Designing a nanobody against a Planifilum DUF4878 protein

The target is a DUF4878 domain-containing protein from Planifilum, possibly just one domain of it.

Target sequence: MRNPWSAVWLILTAVFLWTGCKSNDLSDAEQAAVQFYKAVWVQGDLERAAAMLQDQKKAEDLRWRVEETRKIRPSNSAIFITESPQDPHIQPGLKTYLIYREADKKDYMVKVRNVGGKWRVISFKQSYSLKRGGYNSFETYERLSYEHPHTDWKKIENP

The binder is a 120-residue nanobody, numbered sequentially rather than by an antibody scheme.

Starting sequence: EVQLVESGGGLVQAGGSLRLSCAASGFTISNSITYWYRQAPGKEREWVAAIDQDGDTDYADSVKGRFTISRDNSKNTVYLQMNSLKPEDTAVYYCNVQVIQSEIHVKSYWGQGTQVTVSS

The two are predicted to dock like this:
Amino acid sequence: MRNPWSAVWLILTAVFLWTGCKSNDLSDAEQAAVQFYKAVWVQGDLERAAAMLQDQKKAEDLRWRVEETRKIRPSNSAIFITESPQDPHIQPGLKTYLIYREADKKDYMVKVRNVGGKWRVISFKQSYSLKRGGYNSFETYERLSYEHPHTDWKKIENP
Amino acid sequence: EVQLVESGGGLVQAGGSLRLSCAASGFTISNSITYWYRQAPGKEREWVAAIDQDGDTDYADSVKGRFTISRDNSKNTVYLQMNSLKPEDTAVYYCNVQVIQSEIHVKSYWGQGTQVTVSS
Repeated sequence: MRNPWSAVWLILTAVFLWTGCKSNDLSDAEQAAVQFYKAVWVQGDLERAAAMLQDQKKAEDLRWRVEETRKIRPSNSAIFITESPQDPHIQPGLKTYLIYREADKKDYMVKVRNVGGKWRVISFKQSYSLKRGGYNSFETYERLSYEHPHTDWKKIENP
Repeated sequence: EVQLVESGGGLVQAGGSLRLSCAASGFTISNSITYWYRQAPGKEREWVAAIDQDGDTDYADSVKGRFTISRDNSKNTVYLQMNSLKPEDTAVYYCNVQVIQSEIHVKSYWGQGTQVTVSS
């Protein structure tokens, strides 16, 4: 009995590999952070965002954020992403990403953890201070650009 | 009861000025970040200006230099001074206030909007 699965399997494998090598040159961890950003702060897609969470207890915090996104209906504009310089890199399975949306100058933080080969979102924030961390205490694009001009930001034109 | 009431909209000729007000009751507006958004017919809602708890301000490029956001804590009110108005500024203007209750809890309030119409 001949199995036609080989062509289908190869297509799925190639798509999987190709996704990791897209023109944005994003790591799997970066891609997880970007997909979560897009679900929450561009699309307003609660189900997709919740599916990426490690801890479902954070789903209530998603609800109000998704509702705000649906009211604003922002376009999918360019973002800048960098790994946070303030987090230690001792744990390779834990990454904190800072995201800047240039069109409305909004700052976001997405922290991801590798769990069983998949990157899950364990924390997420948005800025409540225009020029500094303030209450949320994460670094903003404006502050990092001024104080640390060598911060390596990747631009993503269509996240 | 928490309320935001926008006022100050109206009809004005191009080149004119208007001052919008966002009066808050039921919470202290200085403990929050306040945004102005606007929505023209058939368009998505777009950000216009913001003022944070520290009094720092920022503006969309399309209004920078013409609009000024400010806050009067004694009146629990945020203002948007709009100068050199253009027909493309015609929109419903919305006040949005985000009150930070904790690192993971934020209360977001929206006013009902005030119409600004700029005739050519």

The target's site spans a helical stretch from D61 to I72, strand residues K105, K106, K125 and Q126, and loops that include Y128 to R132. All structures and binding verdicts here come from computation, not measurement. Each mutant is made from the best design so far, the incumbent, and compared with it.

1. Problem: Should Q98→R be a priority when choosing binders to make? Solution: No, predicted binding falls. In CDR3, Q98 only grazes the target's Q126 and Y128. Arginine adds length and positive charge near a lysine-rich surface, but the mutant has no reliable pose to show whether either matters. The starting design stays.

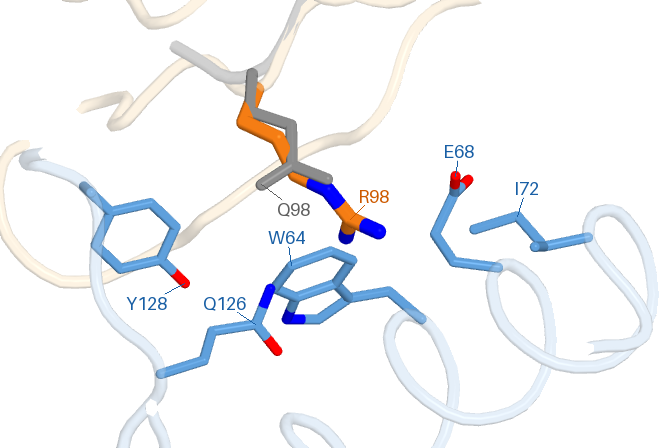
Q98→R is overlaid on the earlier pose near target Q126 and Y128, with the old side chain gray, the new one orange and target residues blue. Throughout, dashed lines are the polar contacts of just the one model drawn; the text goes by what most predictions agree on, which may be fewer bonds.

2. Problem: How does I104→T affect the favourability of binding? Solution: It is predicted to go up. CDR3's I104 hardly reaches the target's D61, whereas threonine rests against it. A smaller, polar side chain plausibly suits an acidic neighbour better than a hydrocarbon does. This mutant becomes the incumbent.

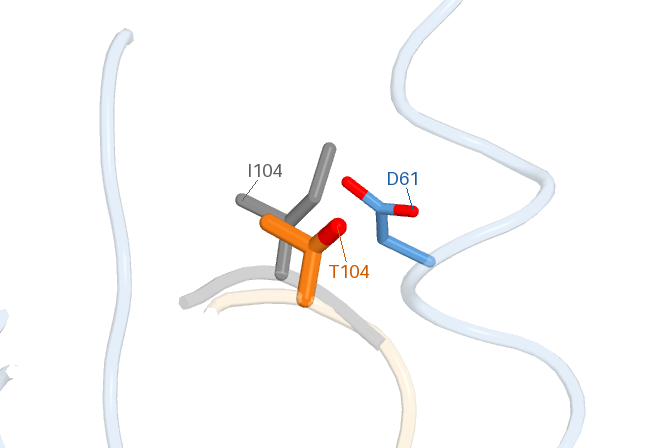
I104→T is shown beside target D61.

3. Problem: Will the target be bound less tightly after D52→P and S102→R? Solution: Yes, far less tightly in the prediction. D52 in CDR2 lies against the target's S129 and L130 and hydrogen-bonds to the L130 backbone, while S102 in CDR3 merely brushes target Y135. Proline cannot reproduce that bond, a possible cause, but the edits come together and the pose is uncertain. Neither is kept.

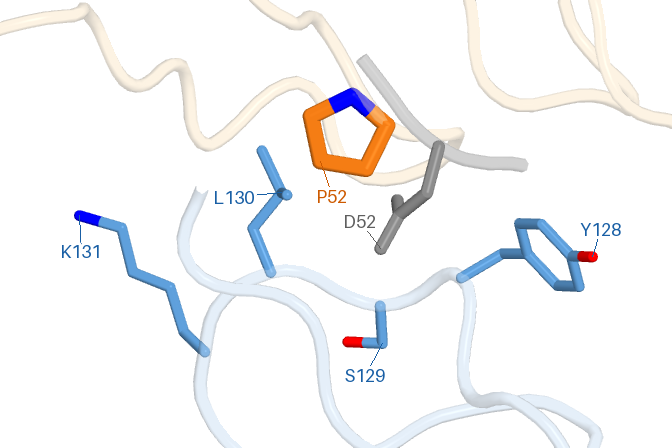
D52→P is shown with target residues Y128 to K131.

4. Problem: Would I51→F with I100→M tighten or loosen the grip? Solution: Loosen it, by prediction. CDR2 position 51 loses its faint touch on target L130, while methionine in CDR3 keeps isoleucine's contacts with target Y128 and Y135. The binder's E44 even gains contact with target S75. These changes do not clearly explain the decline, and the incumbent stands.

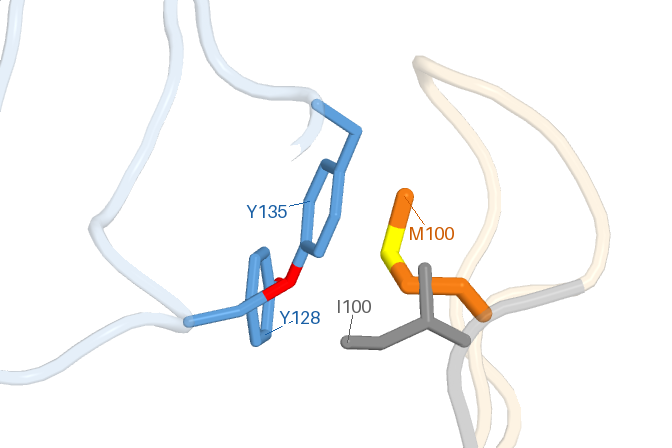
I100→M is shown with target Y128 and Y135.

5. Problem: Could you tell me whether the Y35→G mutant binds more tightly or more loosely than the incumbent? Solution: Much more loosely, as modelled. Y35 in CDR1 presses against the target's K106. Glycine removes the whole side chain, probably leaving that lysine unsupported, and no dependable pose emerges. Tyrosine stays.

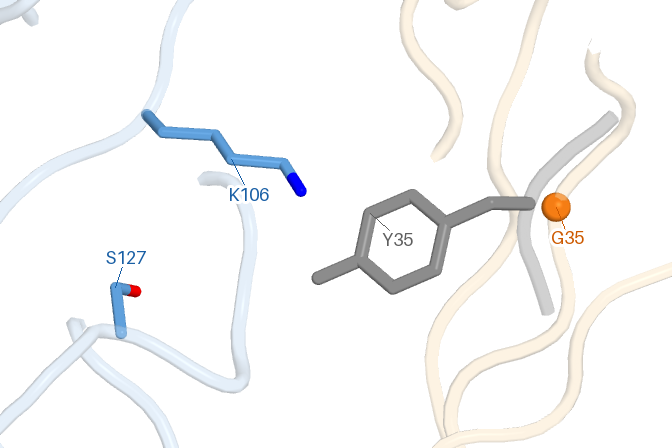
Y35→G is overlaid on the earlier pose near target K106 and S127.

6. Problem: Is Y35→F with S102→T enhancing, neutral or detrimental to affinity? Solution: Strongly detrimental, the prediction says. Phenylalanine keeps the ring that meets target K106 but drops the hydroxyl, and threonine adds a methyl group where serine skims target Y135. Both edits look mild, yet the pose becomes uncertain. This pair alone cannot assign blame, and both are discarded.

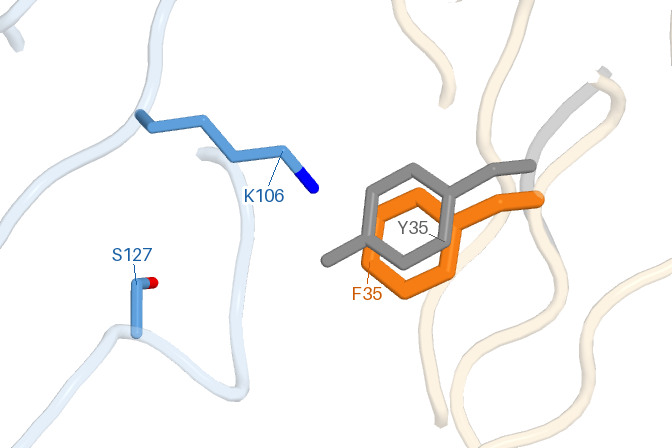
Y35→F is shown with target K106 and S127.

7. Problem: Does D58→A with V99→E deserve priority? Solution: Yes, predicted binding rises greatly. D58 in CDR2 forms a salt bridge with target K105 but also sits near the like-charged target E142. Alanine gives up both and settles against target L130. CDR3 position 99 makes no lasting target contact either way. The binder also loses Y59's backbone hydrogen bond to K105 and I100's contact with Y135. Less repulsion and new nonpolar packing may outweigh those losses, though neither edit is tested alone. Both enter the incumbent.

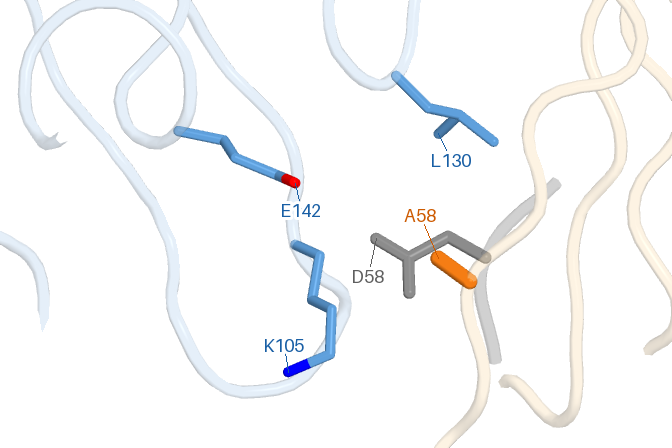
D58→A is shown with target K105, L130 and E142.

8. Problem: What do Y35→L and S108→H do to the favourability of binding? Solution: It drops steeply in the model. Leucine replaces the ring against target K106, and histidine replaces a small CDR3 serine that nestles against target E68 and hydrogen-bonds to it. Either could spoil the fit, and there is no trustworthy pose to inspect. Both are dropped.

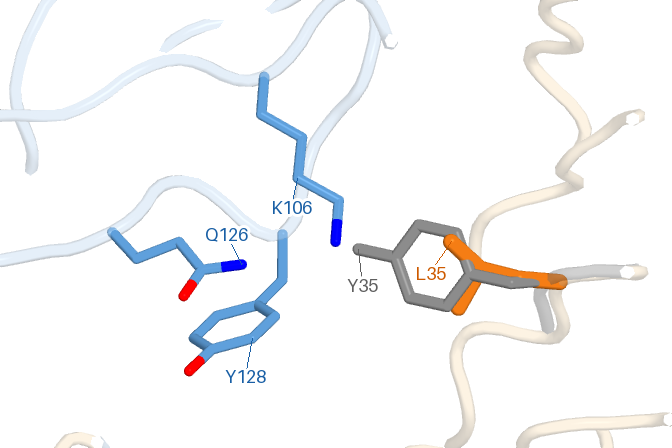
Y35→L is overlaid on the earlier pose near target K106, Q126 and Y128.

9. Problem: Is the target held less tightly after I33→L and D54→N? Solution: Yes, less tightly by prediction. Leucine in CDR1 still meets target Y128 and L130. In CDR2, asparagine extends aspartate's light touch on target S129 to R132 and G133, but the binder's A58 loses contact with L130. Altered packing around L130 or the missing negative charge near R132 might be responsible. The incumbent remains.

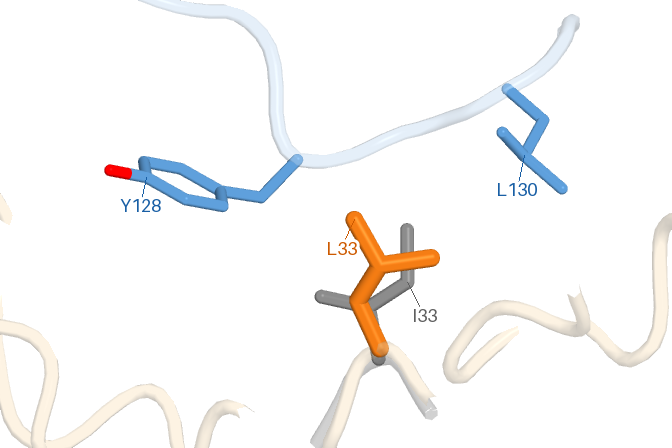
I33→L is shown with target Y128 and L130.

10. Problem: Would Y35→F alone tighten or loosen the grip? Solution: It is expected to loosen it greatly. The ring still lies against target K106, and the binder's I100 and E103 even gain contact with target Y135. Since only the hydroxyl is removed, that group appears important, although the contacts do not reveal why. Tyrosine is retained.

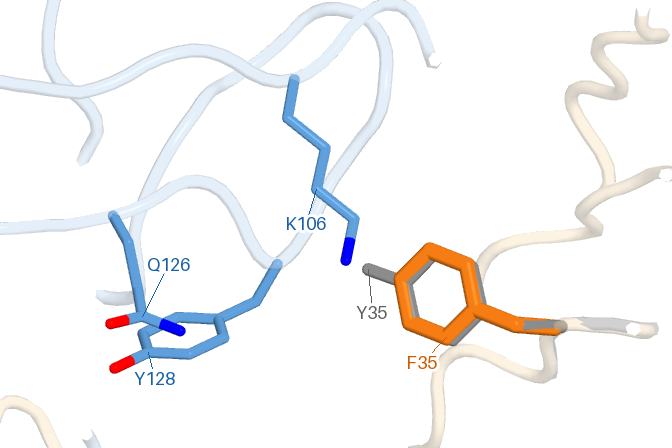
Y35→F is shown with target K106, Q126 and Y128.

11. Problem: Please, does the Q53→K, Q101→Y mutant bind more tightly or more loosely? Solution: More tightly than the incumbent, as computed. Neither position, in CDR2 and CDR3 respectively, holds a steady target contact before or after. However, the binder's D56 gains a salt bridge with target R132. The benefit may be indirect, through loop positioning, and cannot be credited to either edit alone. Both are carried forward.

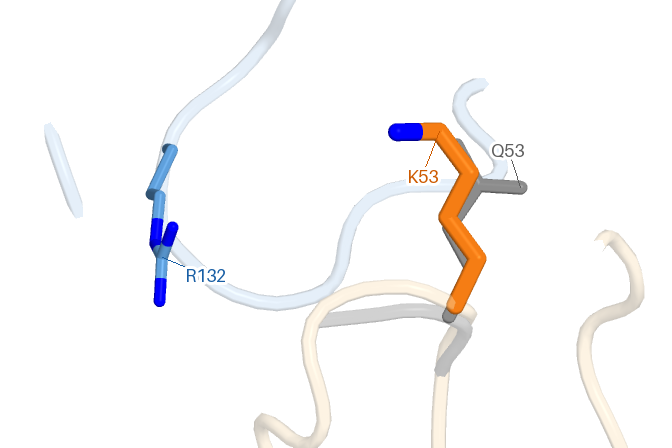
Q53→K is shown with target R132.

12. Problem: How should the effect of S108→G on affinity be classified? Solution: Detrimental, in the prediction. Glycine gives up serine's hydrogen bond and packing with target E68, and the binder's E103 loses its backbone hydrogen bond to target R65. The small hydroxyl-bearing side chain probably helps seat CDR3 against the helix. Serine stays.

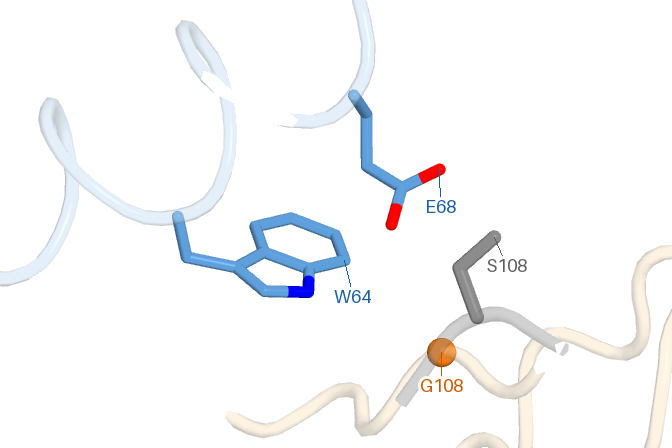
S108→G is shown with target W64 and E68.

13. Problem: Should H105→V with S108→R be prioritized? Solution: No, predicted binding falls sharply. CDR3's H105 has no stable target contact, while S108 bonds to target E68. Arginine might seem a natural partner for that glutamate, but could be too bulky here. With two edits and no reliable pose, this remains an inference. Neither is adopted.

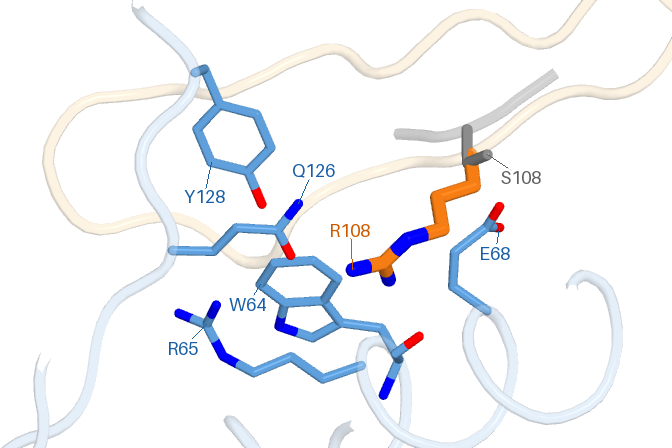
S108→R is overlaid on the earlier pose near target W64, R65 and E68.

14. Problem: How is the favourability of binding affected by Y35→I and Y59→W? Solution: The computed value goes far down. Isoleucine scarcely reaches target K106, and the binder's Y37 loses its hydrogen bond to that lysine. CDR2 position 59 only brushes target K105 with either ring. Disruption around K106 fits the other position 35 mutants, though tryptophan may contribute. The incumbent is unchanged.

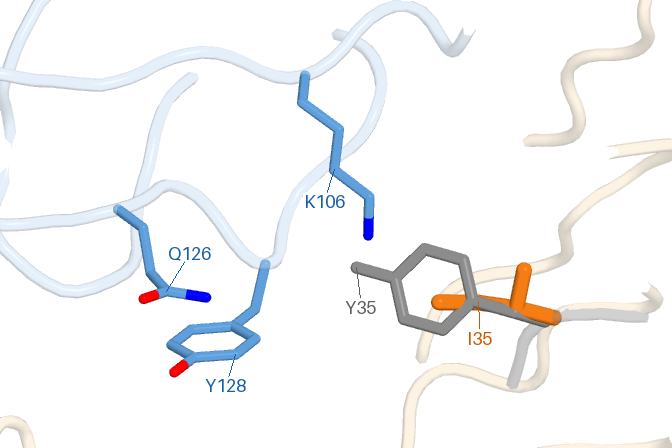
Y35→I is shown with target K106, Q126 and Y128.

15. Problem: Will E103→M and S108→G leave the target less tightly bound? Solution: Yes, according to the model. Methionine in CDR3 keeps the backbone hydrogen bond to target R65 and the packing on K125, and adds contact with F138, but forfeits the K125 salt bridge. Glycine loses the hydrogen bond to target E68. Because S108→G is already unfavourable alone, methionine's own effect is unclear. Both are set aside.

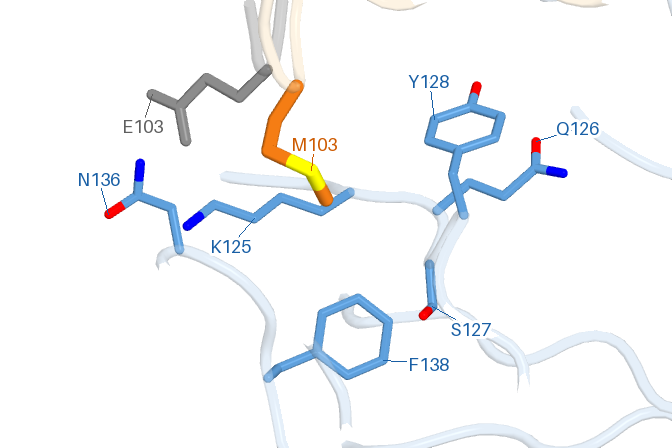
E103→M is shown with nearby target residues, including K125 and F138.

16. Problem: Would K107→P tighten or loosen the grip? Solution: Probably neither, as predicted binding is about the same. Neither residue makes a persistent target contact, and CDR3 apparently tolerates proline's constrained backbone here. The incumbent keeps its lysine.

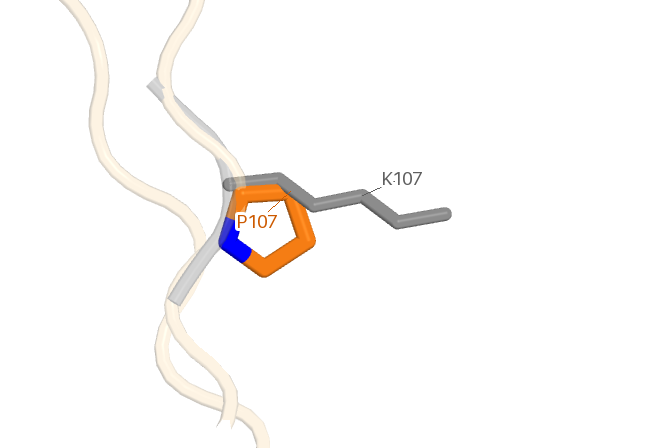
K107→P is shown with no target residue close enough to draw.

17. Problem: Can you say whether the D52→G, D56→G mutant binds more tightly or more loosely? Solution: Far more loosely, by prediction. CDR2 loses D52's packing and hydrogen bond at target S129 and L130, along with D56's contact with K131 and salt bridge with R132. The binder's I33 also parts from Y128 and L130, and Y35 from K106. The spreading loss suggests that the aspartates, singly or together, brace the neighbouring CDR1 contacts. Both aspartates stay.

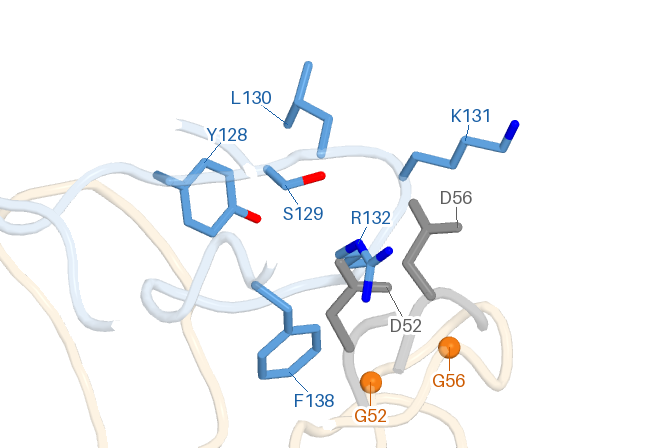
D52→G and D56→G are shown with target Y128 to R132 and F138.

18. Problem: Is D52→F with T104→W enhancing, neutral or detrimental? Solution: Severely detrimental to modelled affinity. Large aromatics replace the aspartate bonded to the target's L130 backbone and the threonine against target D61. Crowding or the loss of polar groups could explain it, but no credible pose settles the matter. Neither edit is kept.

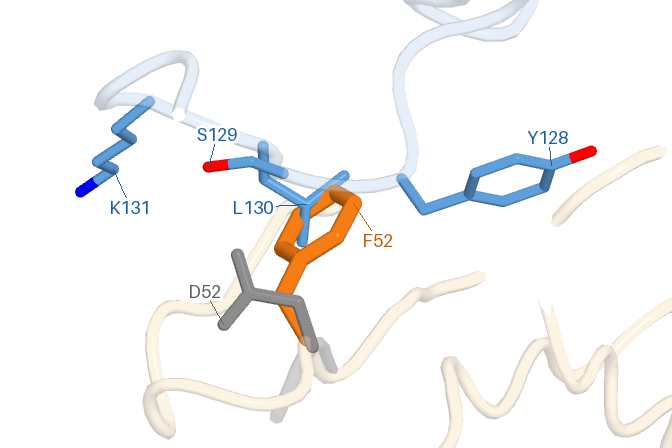
D52→F is overlaid on the earlier pose near target Y128 to K131.

The best design overall is mutant 11, carrying Q53→K, D58→A, V99→E, Q101→Y and I104→T. It has a confidently modelled interface and is predicted to bind far better than the starting design.

Final sequence: EVQLVESGGGLVQAGGSLRLSCAASGFTISNSITYWYRQAPGKEREWVAAIDKDGDTAYADSVKGRFTISRDNSKNTVYLQMNSLKPEDTAVYYCNVQEIYSETHVKSYWGQGTQVTVSS

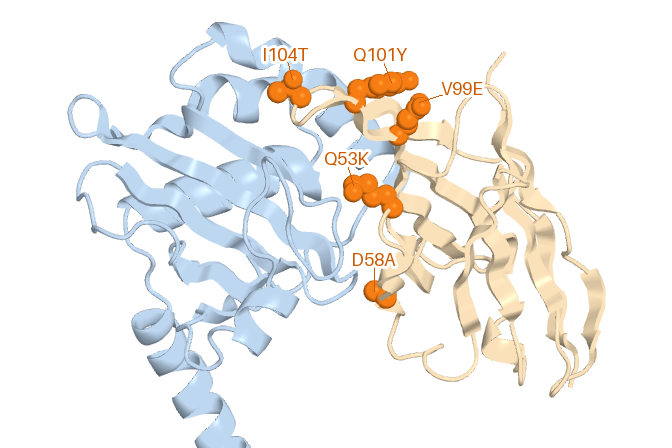
The final complex shows the target in pale blue, the binder in pale orange and the side chains changed from the start as orange spheres.

What does this target want from a binder? At its Y128 to R132 loop, the predictions favour nonpolar side chains, the binder's I33, A50, A58 and I100, against Y128 and L130. Beside them, they favour aspartates at binder positions 52 and 56, one bonding to the L130 backbone and the other pairing with R132. At target K106, they favour tyrosine at binder position 35, hydroxyl included, with Y37 supplying a hydrogen bond.

Along the target's helix, they favour small hydroxyl-bearing residues, T104 against D61 and S108 against E68. The binder's V106 and W110 add packing, and its E103 pairs with target K125. The predictions argue against replacing Y35, shrinking S108 to glycine or putting arginine at 98. Bulky residues at 108 and replacements for D52 also fare poorly, though only in paired edits. A salt bridge need not be worth keeping when a like charge sits nearby, as position 58 suggests, and positions that never steadily touch the target may still influence predicted binding.